# Side chains at a minibinder interface: an AIG2-like target

The starting design is a helical minibinder of 69 residues that lies against its target through helices 2 and 3. The target is a bacterial gamma-glutamylcyclotransferase AIG2-like domain-containing protein, possibly just one domain of it.

Target sequence: MQRLFVYGSLGPGRPNEHLMQKIGGQWQAASLRGRLLEKGWGAGMGFPGLAIDADGEEIHGHVFVSDRLAEHWPALDEFEGSEYRRVATRVTLADGAQVDAYVYALRD

Starting design: SRAALARELIDEVDRVLGRTPGATERQQRSLRAYAERVVGRESPRAARRRIRLVIGNYVPAIRHAARQQ

The two are predicted to dock like this:
């Protein structure tokens, strides 16, 4: 899978976007259903963590699309750390299309 | 000891954020708490590596928020 849904500091115009720029790819506006919680190491910086929840609120972000993600998952896993886990989910693009993407959600 | 390691890493958090324009007490408390969680679950070497990585990620985010002020 060549997609990562981003809702935190890695996103476009945000403090850690340079990590995604090194990978190289394209951004698409997207959303998923869930809850943003004051958990995870980024929450104190204004980047709350995601709990995926189909009954939750609409969480807006971006999908990063790149064929090169496969070689960079270990580095992204290290950046996020053990308080998050990379999971597969479905996200909704701006045109309403649903696609599969990974996301870093809070570890239980 | 885990207590000595926690103190070492908390001192490093305080030193770095004390030199970072825009850092708040809430941000410092958040990173101190994270350091204690990491010390409780990781080897000393892994804990040091992790806290240094996270401090590095916190500093750009602090500066970004200050510029949007």
């Amino acid at each position: 899978m060549q997609r990562l849904f981003v809702y935190g500091s890695l996103g476009p115009g945000r403090p850690n976007e340079h990590l995604m720029q090194k990978i190289g790819g394209q951004w698409q506006a997207a959303s998923l259903r869930g809850r943003l919680l004051e958990k995870g190491w980024g929450a104190g910086m204004g980047f709350p963590g995601l709990a995926i929840d189909a009954d939750g609120e609409e969480i807006h972000g971006h999908v990063f699309v790149s064929d090169r993600l496969a070689e960079h998952w270990p580095a992204l896993d290290e950046f996020e750390g053990s308080e998050y886990r990379r999971v597969a989910t479905r996200v909704t693009l701006a045109d309403g299309a649903q696609v599969d993407a990974y996301v870093y959600a809070l570890r239980d | 000891s885990r207590a000595a390691l926690a103190r070492e890493l908390i001192d490093e958090v305080d030193r770095v954020l004390g030199r970072t324009p825009g850092a708040t007490e809430r941000q410092q408390r958040s990173l101190r708490a994270y350091a204690e969680r990491v010390v409780g679950r990781e080897s000393p070497r892994a804990a040091r590596r992790r806290i240094r990585l996270v401090i590095g990620n916190y500093v750009p985010a602090i500066r970004h928020a200050a510029r949007q002020q």

Helix 3 runs from the target's E78 and E80, past its W41, F79 and M45, to its G13–P15 loop. Helix 2 lays Y34 against the target's W41 and E83, while R26 and R37 form salt bridges with the target's E38 and E83, respectively.

All structures and effects here are computed, and none comes from an assay. Each step makes substitutions in the binder and is compared with the parent sequence, the best design up to that point.

## Helix 3 and its surroundings

Step 1 combines R50→Q and Y58→D. In the parent sequence, R50 hydrogen-bonds to the backbone of the target's E78 and E80, and Y58 rests on the target's G44 and M45. The predicted effect is strongly negative, and no reliable pose emerges. Glutamine gives up a positive charge beside acidic residues, and aspartate brings a negative one to a nonpolar patch. Either could be responsible.

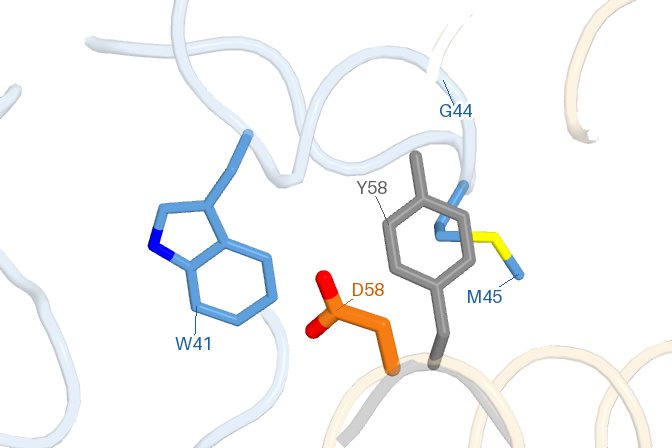
Y58→D, laid onto the parent's pose near target W41, G44 and M45, with the old side chain gray, the new one orange and target residues blue. Dashes in these pictures mark polar contacts in a single prediction; the text counts only contacts that most of the models share.

Step 2 makes R37→K and N57→T. R37 pairs with the target's E83, and N57 lies against the target's W41 and F79. This variant is predicted to bind more weakly. Both new residues keep those partners, but binder L53 loses its contact with target E78. Threonine's branched side chain may sit awkwardly in the helix, or lysine may be a poorer partner for the glutamate.

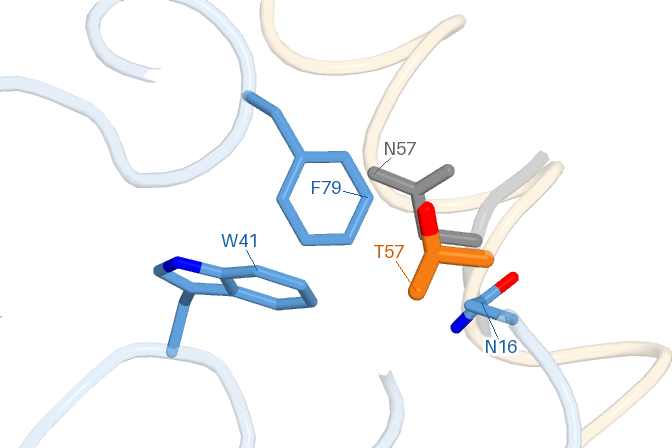
N57→T beside target N16, W41 and F79.

In step 3, T20→V changes a loop residue that has no stable contact with the target. The predicted effect is neutral. Valine makes no lasting contact either, and although binder H64 loses its hydrogen bond to the backbone of target G13, that appears to cost little.

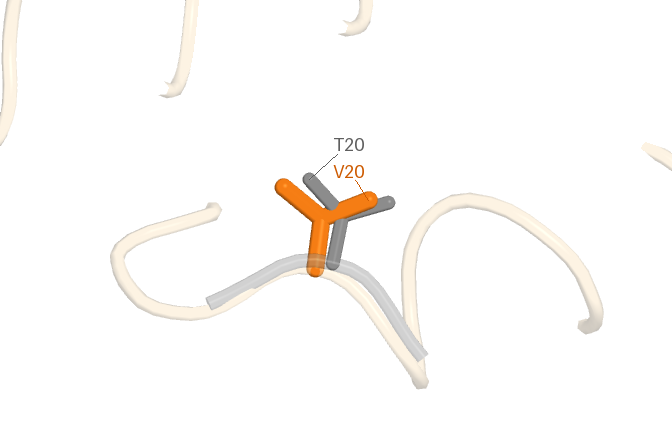
T20→V, with no target residue near enough to draw.

Step 4 pairs N57→V, at the contact with target W41 and F79, with Y58→F, at the contact with target G44 and M45. Predicted binding is essentially unchanged. V57 keeps the same partners, and F58 lies on target W41 and M45. Three other contacts lapse: binder R50 with target E80, A61 with target M45, and H64 with target G13. The tyrosine hydroxyl seems dispensable here, though the two substitutions might offset each other.

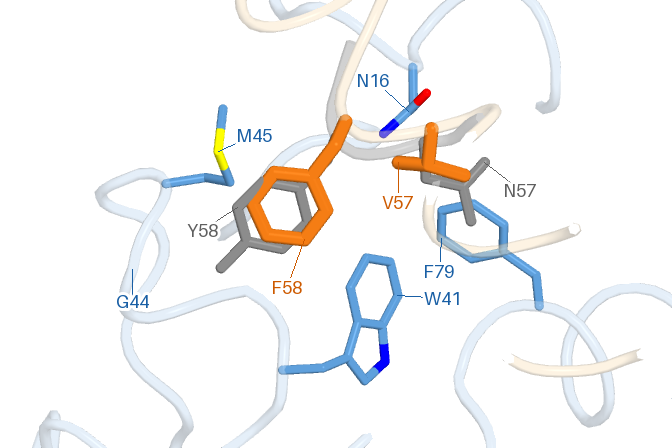
N57→V and Y58→F among target N16, W41, G44, M45 and F79.

## Around the target's W41

Step 5 introduces S30→T and I62→L. S30 only grazes the target's G44, and I62 has no regular partner on the target. The design is predicted to bind worse, and its placement becomes uncertain. An extra methyl group at position 30 might crowd the target backbone, but such sparse contacts do not settle the cause.

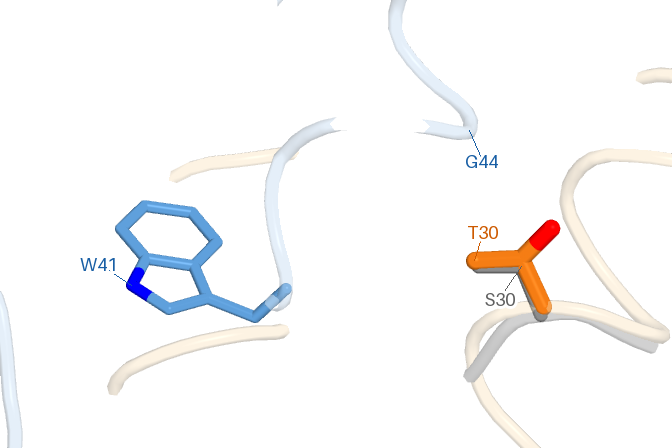
S30→T near target W41 and G44.

Step 6 is E42→W, in a binder loop where the glutamate brushes the target's S82. The predicted effect is large and negative, leaving no dependable model of the complex. That faint contact hardly explains it. The bulky indole, or the loss of the charge, may disturb the turn between the two binding helices.

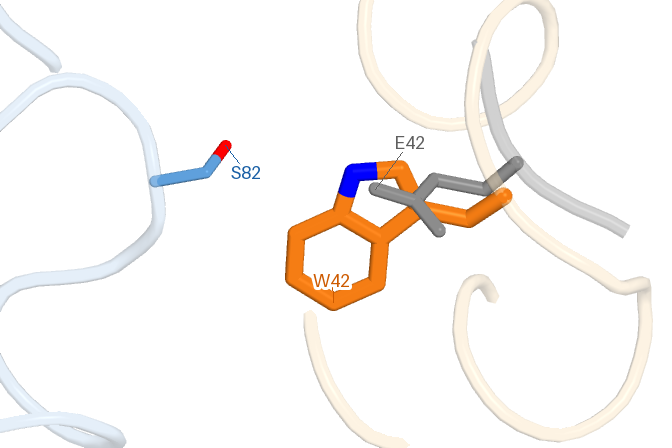
E42→W next to target S82.

Step 7 changes two tyrosines, Y34→W and Y58→S. The first sits against target W41 and E83, the second against target G44 and M45. Binding is predicted to be much weaker, and the binder finds no well-defined position. Tryptophan may be too large for its space, while serine removes most of a packing surface. The pair does not reveal which matters more.

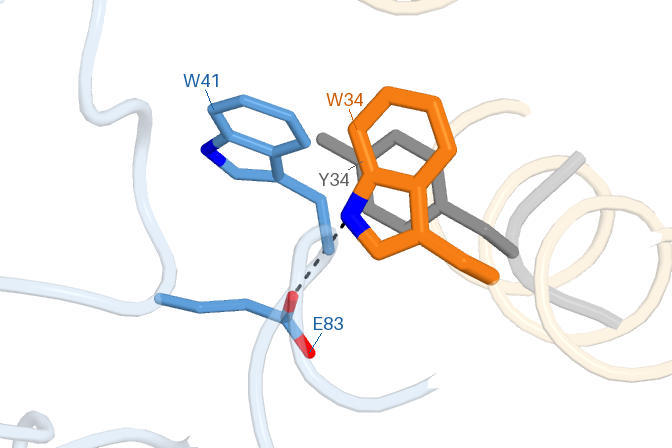
Y34→W beside target W41 and E83.

Step 8 makes V54→D, where the valine presses against the target's W41. The variant is predicted to bind far worse, with no trustworthy pose. Burying a carboxylate against an indole means stripping away its water without supplying a counter-charge, which probably accounts for the loss.

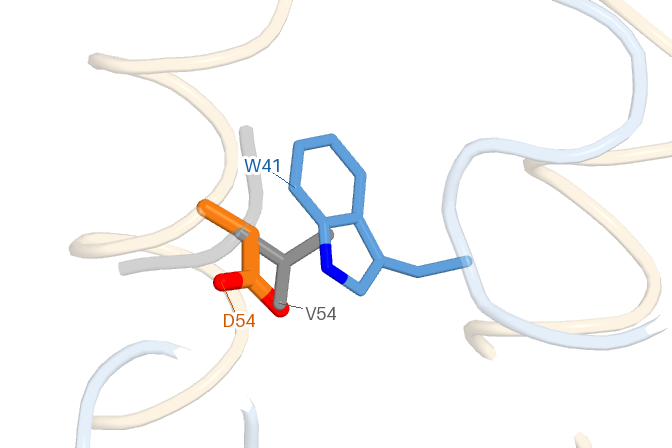
V54→D facing target W41.

In step 9, Q27→V replaces a residue at the fringe of target G44, and Y58→Q replaces the ring on target G44 and M45. The predicted effect is negative. V27 now reaches target M45, and Q58 touches target W41 and M45, but binder A61 loses target M45 and H64 loses its bond to target G13. A flexible amide is plausibly a poor stand-in for a flat ring, although V27 may contribute.

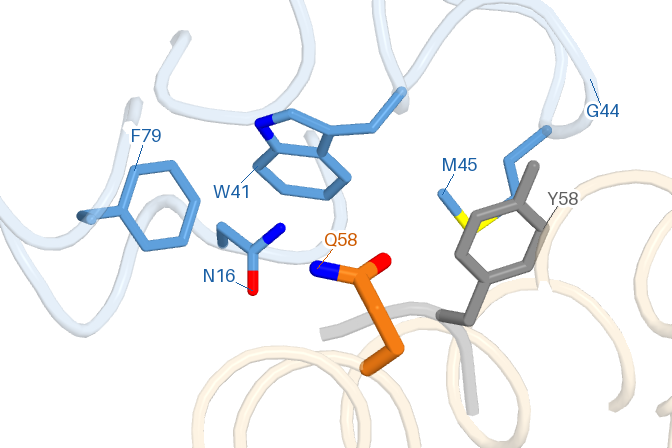
Y58→Q with target N16, W41, G44, M45 and F79.

Step 10, Y34→A, trims the side chain lying on target W41 and E83 to a methyl group. The design is predicted to bind much more weakly and cannot be placed with confidence. Since nothing else changes, Y34 looks like an anchor, most likely because its ring covers the target's tryptophan.

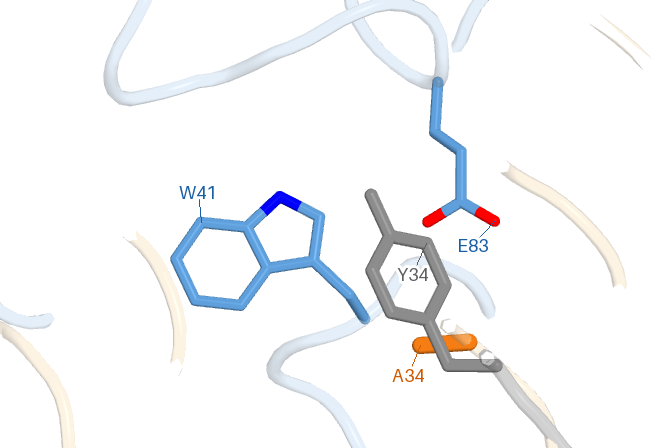
Y34→A near target W41 and E83.

Step 11, N57→Y, replaces the small amide that meets target W41 and F79. The predicted effect is strongly positive. Tyrosine has the same two partners, but its ring presumably fills the space between them more completely than asparagine, threonine or valine can. A contact can thus be present and still leave room for improvement. Y57 enters the parent sequence.

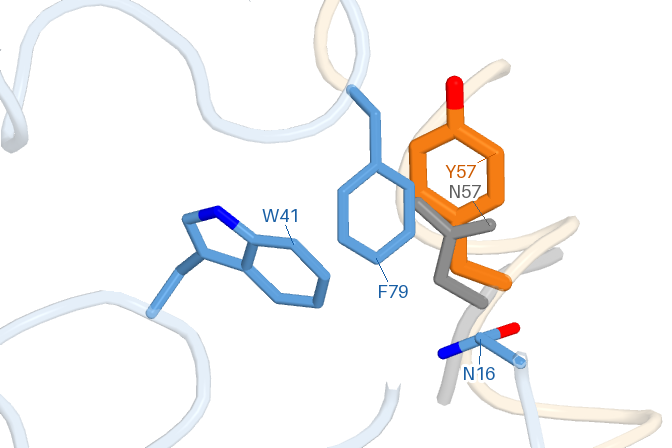
N57→Y among target N16, W41 and F79.

## The target's P15 loop and the face of helix 2

Step 12 combines P60→R and H64→W. P60 has no consistent target contact, and H64 lies on the target's R14 and P15. This variant is predicted to bind far more weakly. Yet R60 hydrogen-bonds to the backbone of target P15 and both bonds to and leans on target H18. W64 keeps the histidine's partners and adds a bond to the backbone of target G13. These contacts look favorable and do not explain the result.

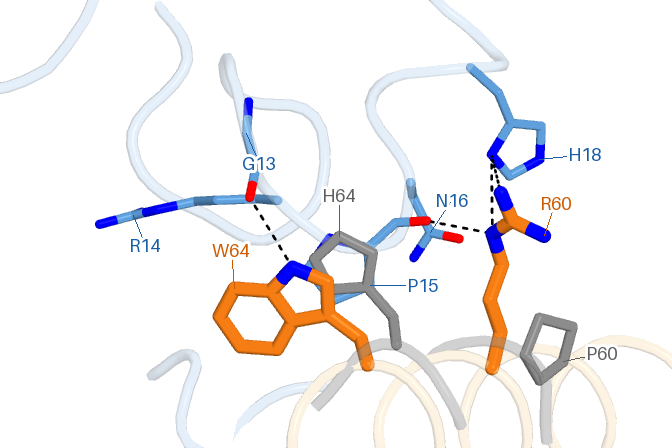
H64→W and P60→R along target G13, R14, P15, N16 and H18.

Step 13 makes A35→V at a helix 2 position with no lasting target contact. Predicted binding stays about the same. Valine does not engage the target either, so the extra bulk seems merely tolerated, and the parent sequence keeps its alanine.

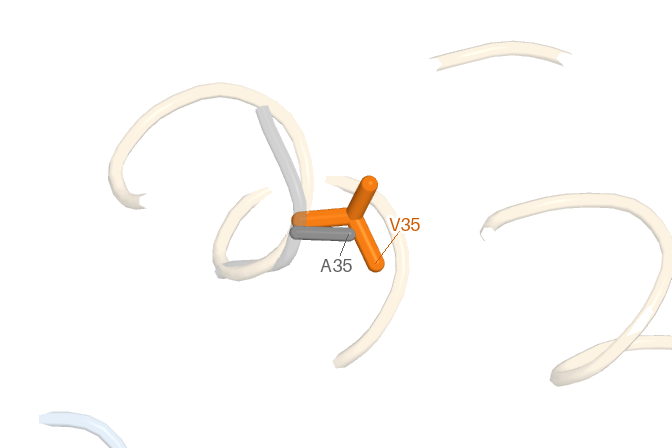
A35→V, with no target residue within drawing distance.

Step 14 pairs R37→Q, at the salt bridge with target E83, with H64→S, at the contact with target R14 and P15. The predicted effect is strongly negative. Q37 only skims E83, and S64 scarcely reaches P15. Binder Q27 and I62 gain contacts with target M45, but these apparently cannot make up for losing a charge pair and a ring together.

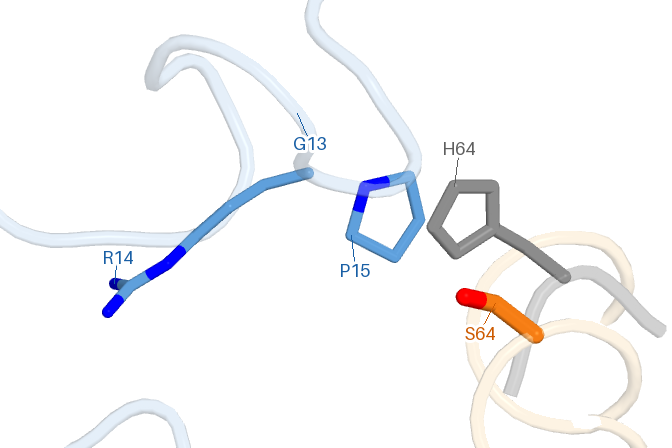
H64→S beside target G13, R14 and P15.

Step 15 is Y34→Q, again at the ring that covers target W41 and E83. The design is predicted to bind much worse, and no convincing pose is found. Glutamine has more reach than alanine and can hydrogen-bond, yet it also fares badly. This suggests that the position depends on tyrosine's flat aromatic surface.

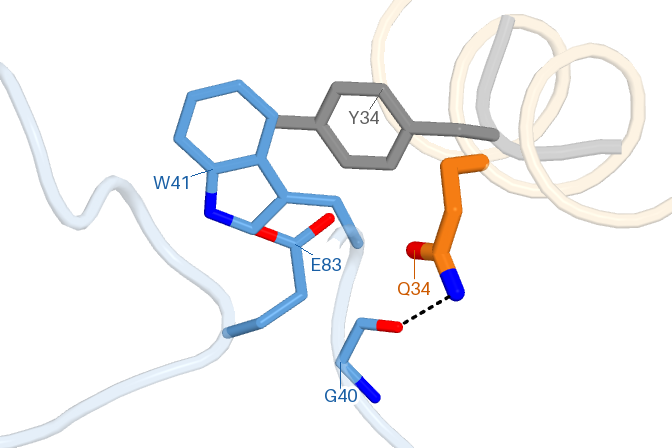
Y34→Q near target G40, W41 and E83.

## The edges of the interface

Step 16 joins A35→V, away from the target, with H64→W, on target R14 and P15. The variant is predicted to bind more tightly. V35 still has no steady contact, whereas W64 keeps both partners, hydrogen-bonds to the backbone of target G13 and extends to target F47. Because A35→V alone is neutral, the larger ring is the likelier source of the gain, though step 12 shows that it does not guarantee one. Both substitutions pass into the parent sequence.

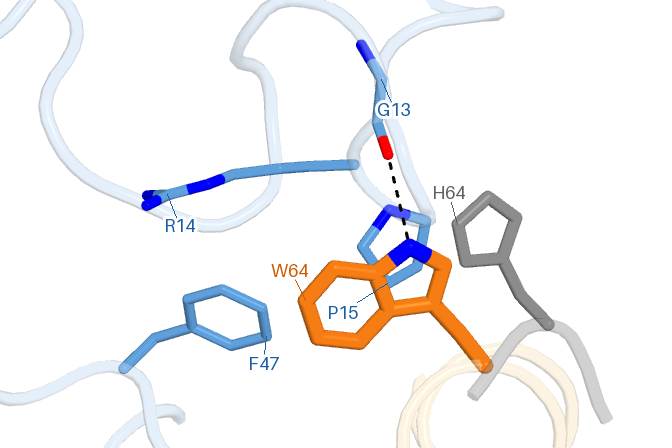
H64→W against target G13, R14, P15 and F47.

Step 17 makes Y58→M and W64→V. In the current parent sequence, Y58 lies on target W41 and M45 and hydrogen-bonds to the W41 backbone, while W64 spans target G13, R14, P15 and F47. The predicted effect is negative. M58 retains only M45, and V64 has no stable contact. Target M45 also trades binder A61 for I62. Being hydrophobic is probably not enough where a broad ring provided the reach.

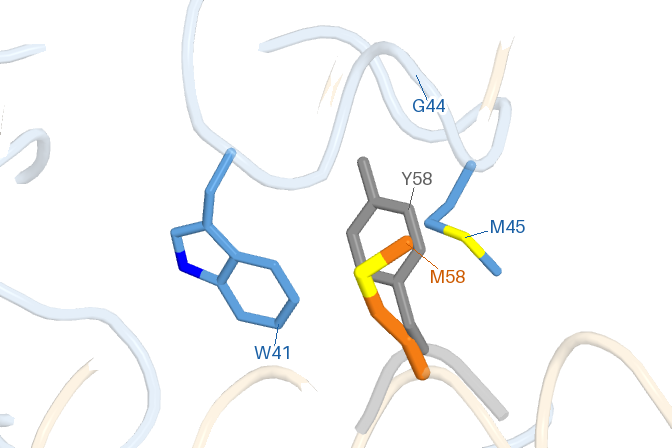
Y58→M near target W41, G44 and M45.

Step 18 changes two arginines, R26→Y and R37→H, which form salt bridges with target E38 and E83, respectively. Much weaker binding is predicted. Y26 hydrogen-bonds to E38 and rests on target G44, while H37 hardly reaches E83. Both charge pairs are gone, and a neutral hydrogen bond is probably inadequate compensation.

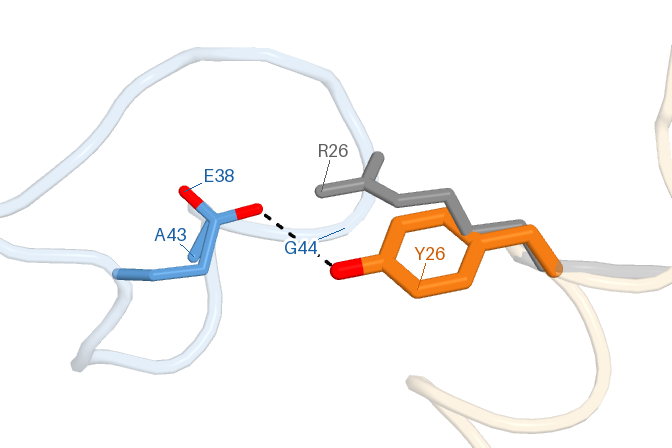
R26→Y with target E38, A43 and G44.

Step 19 combines Q27→N and P60→R, whose original residues lightly touch target G44 and P15, respectively. The design is predicted to bind better. N27 hydrogen-bonds to the backbone of G44, and R60 lies on target P15 and H18, with a hydrogen bond to H18. Binder R26 gains a bond to the backbone of target A43. Either substitution may help, and both are kept. R60 and W64, unfavorable together in step 12, now coexist alongside N27 and V35, a reversal the contacts do not explain.

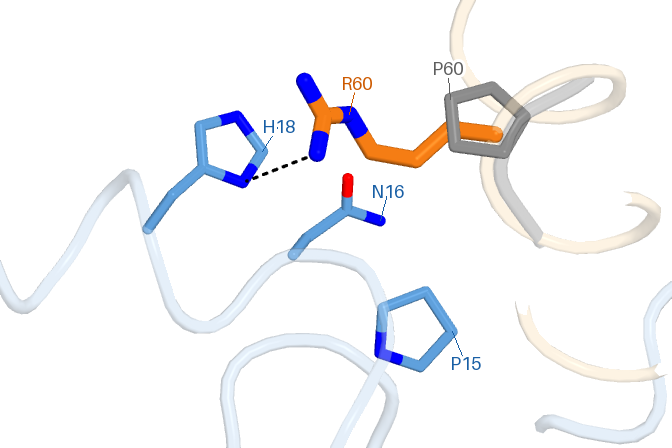
P60→R beside target P15, N16 and H18.

## The whole interface

The best design overall carries Q27→N, A35→V, N57→Y, P60→R and H64→W. It has a confidently modelled interface and is predicted to bind far better than the starting design.

Final design: SRAALARELIDEVDRVLGRTPGATERNQRSLRAYVERVVGRESPRAARRRIRLVIGYYVRAIRWAARQQ

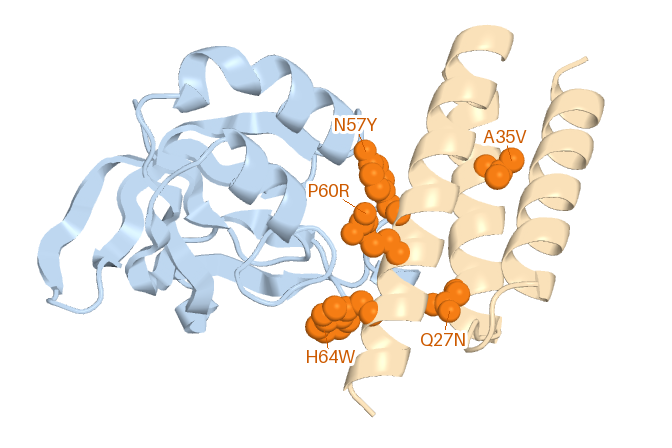
The final complex, with the target pale blue, the binder pale orange and the side chains that differ from the start as orange spheres.

The predictions favor a nonpolar, largely aromatic cluster around the target's W41, F79 and M45. The best-supported binder choices, each tested alone, are tyrosine at 34, valine over aspartate at 54, and tyrosine at 57. Paired substitutions also point to an aromatic ring at 58.

Around this core, the predictions favor arginines at binder positions 26, 37, 49 and 50, facing the target's E38, E83 and E78–E80 stretch, though none is tested alone. Short polar side chains, N27 and S30, hydrogen-bond to the backbone of target G44. Tryptophan at 64 and arginine at 60 cover the target's P15 loop and H18, with a benefit that depends on the rest of the sequence.

The changes to avoid, by these predictions, are acids in the nonpolar core, smaller side chains in place of the rings, loss of the charges facing the target's glutamates, and tryptophan at binder loop position 42.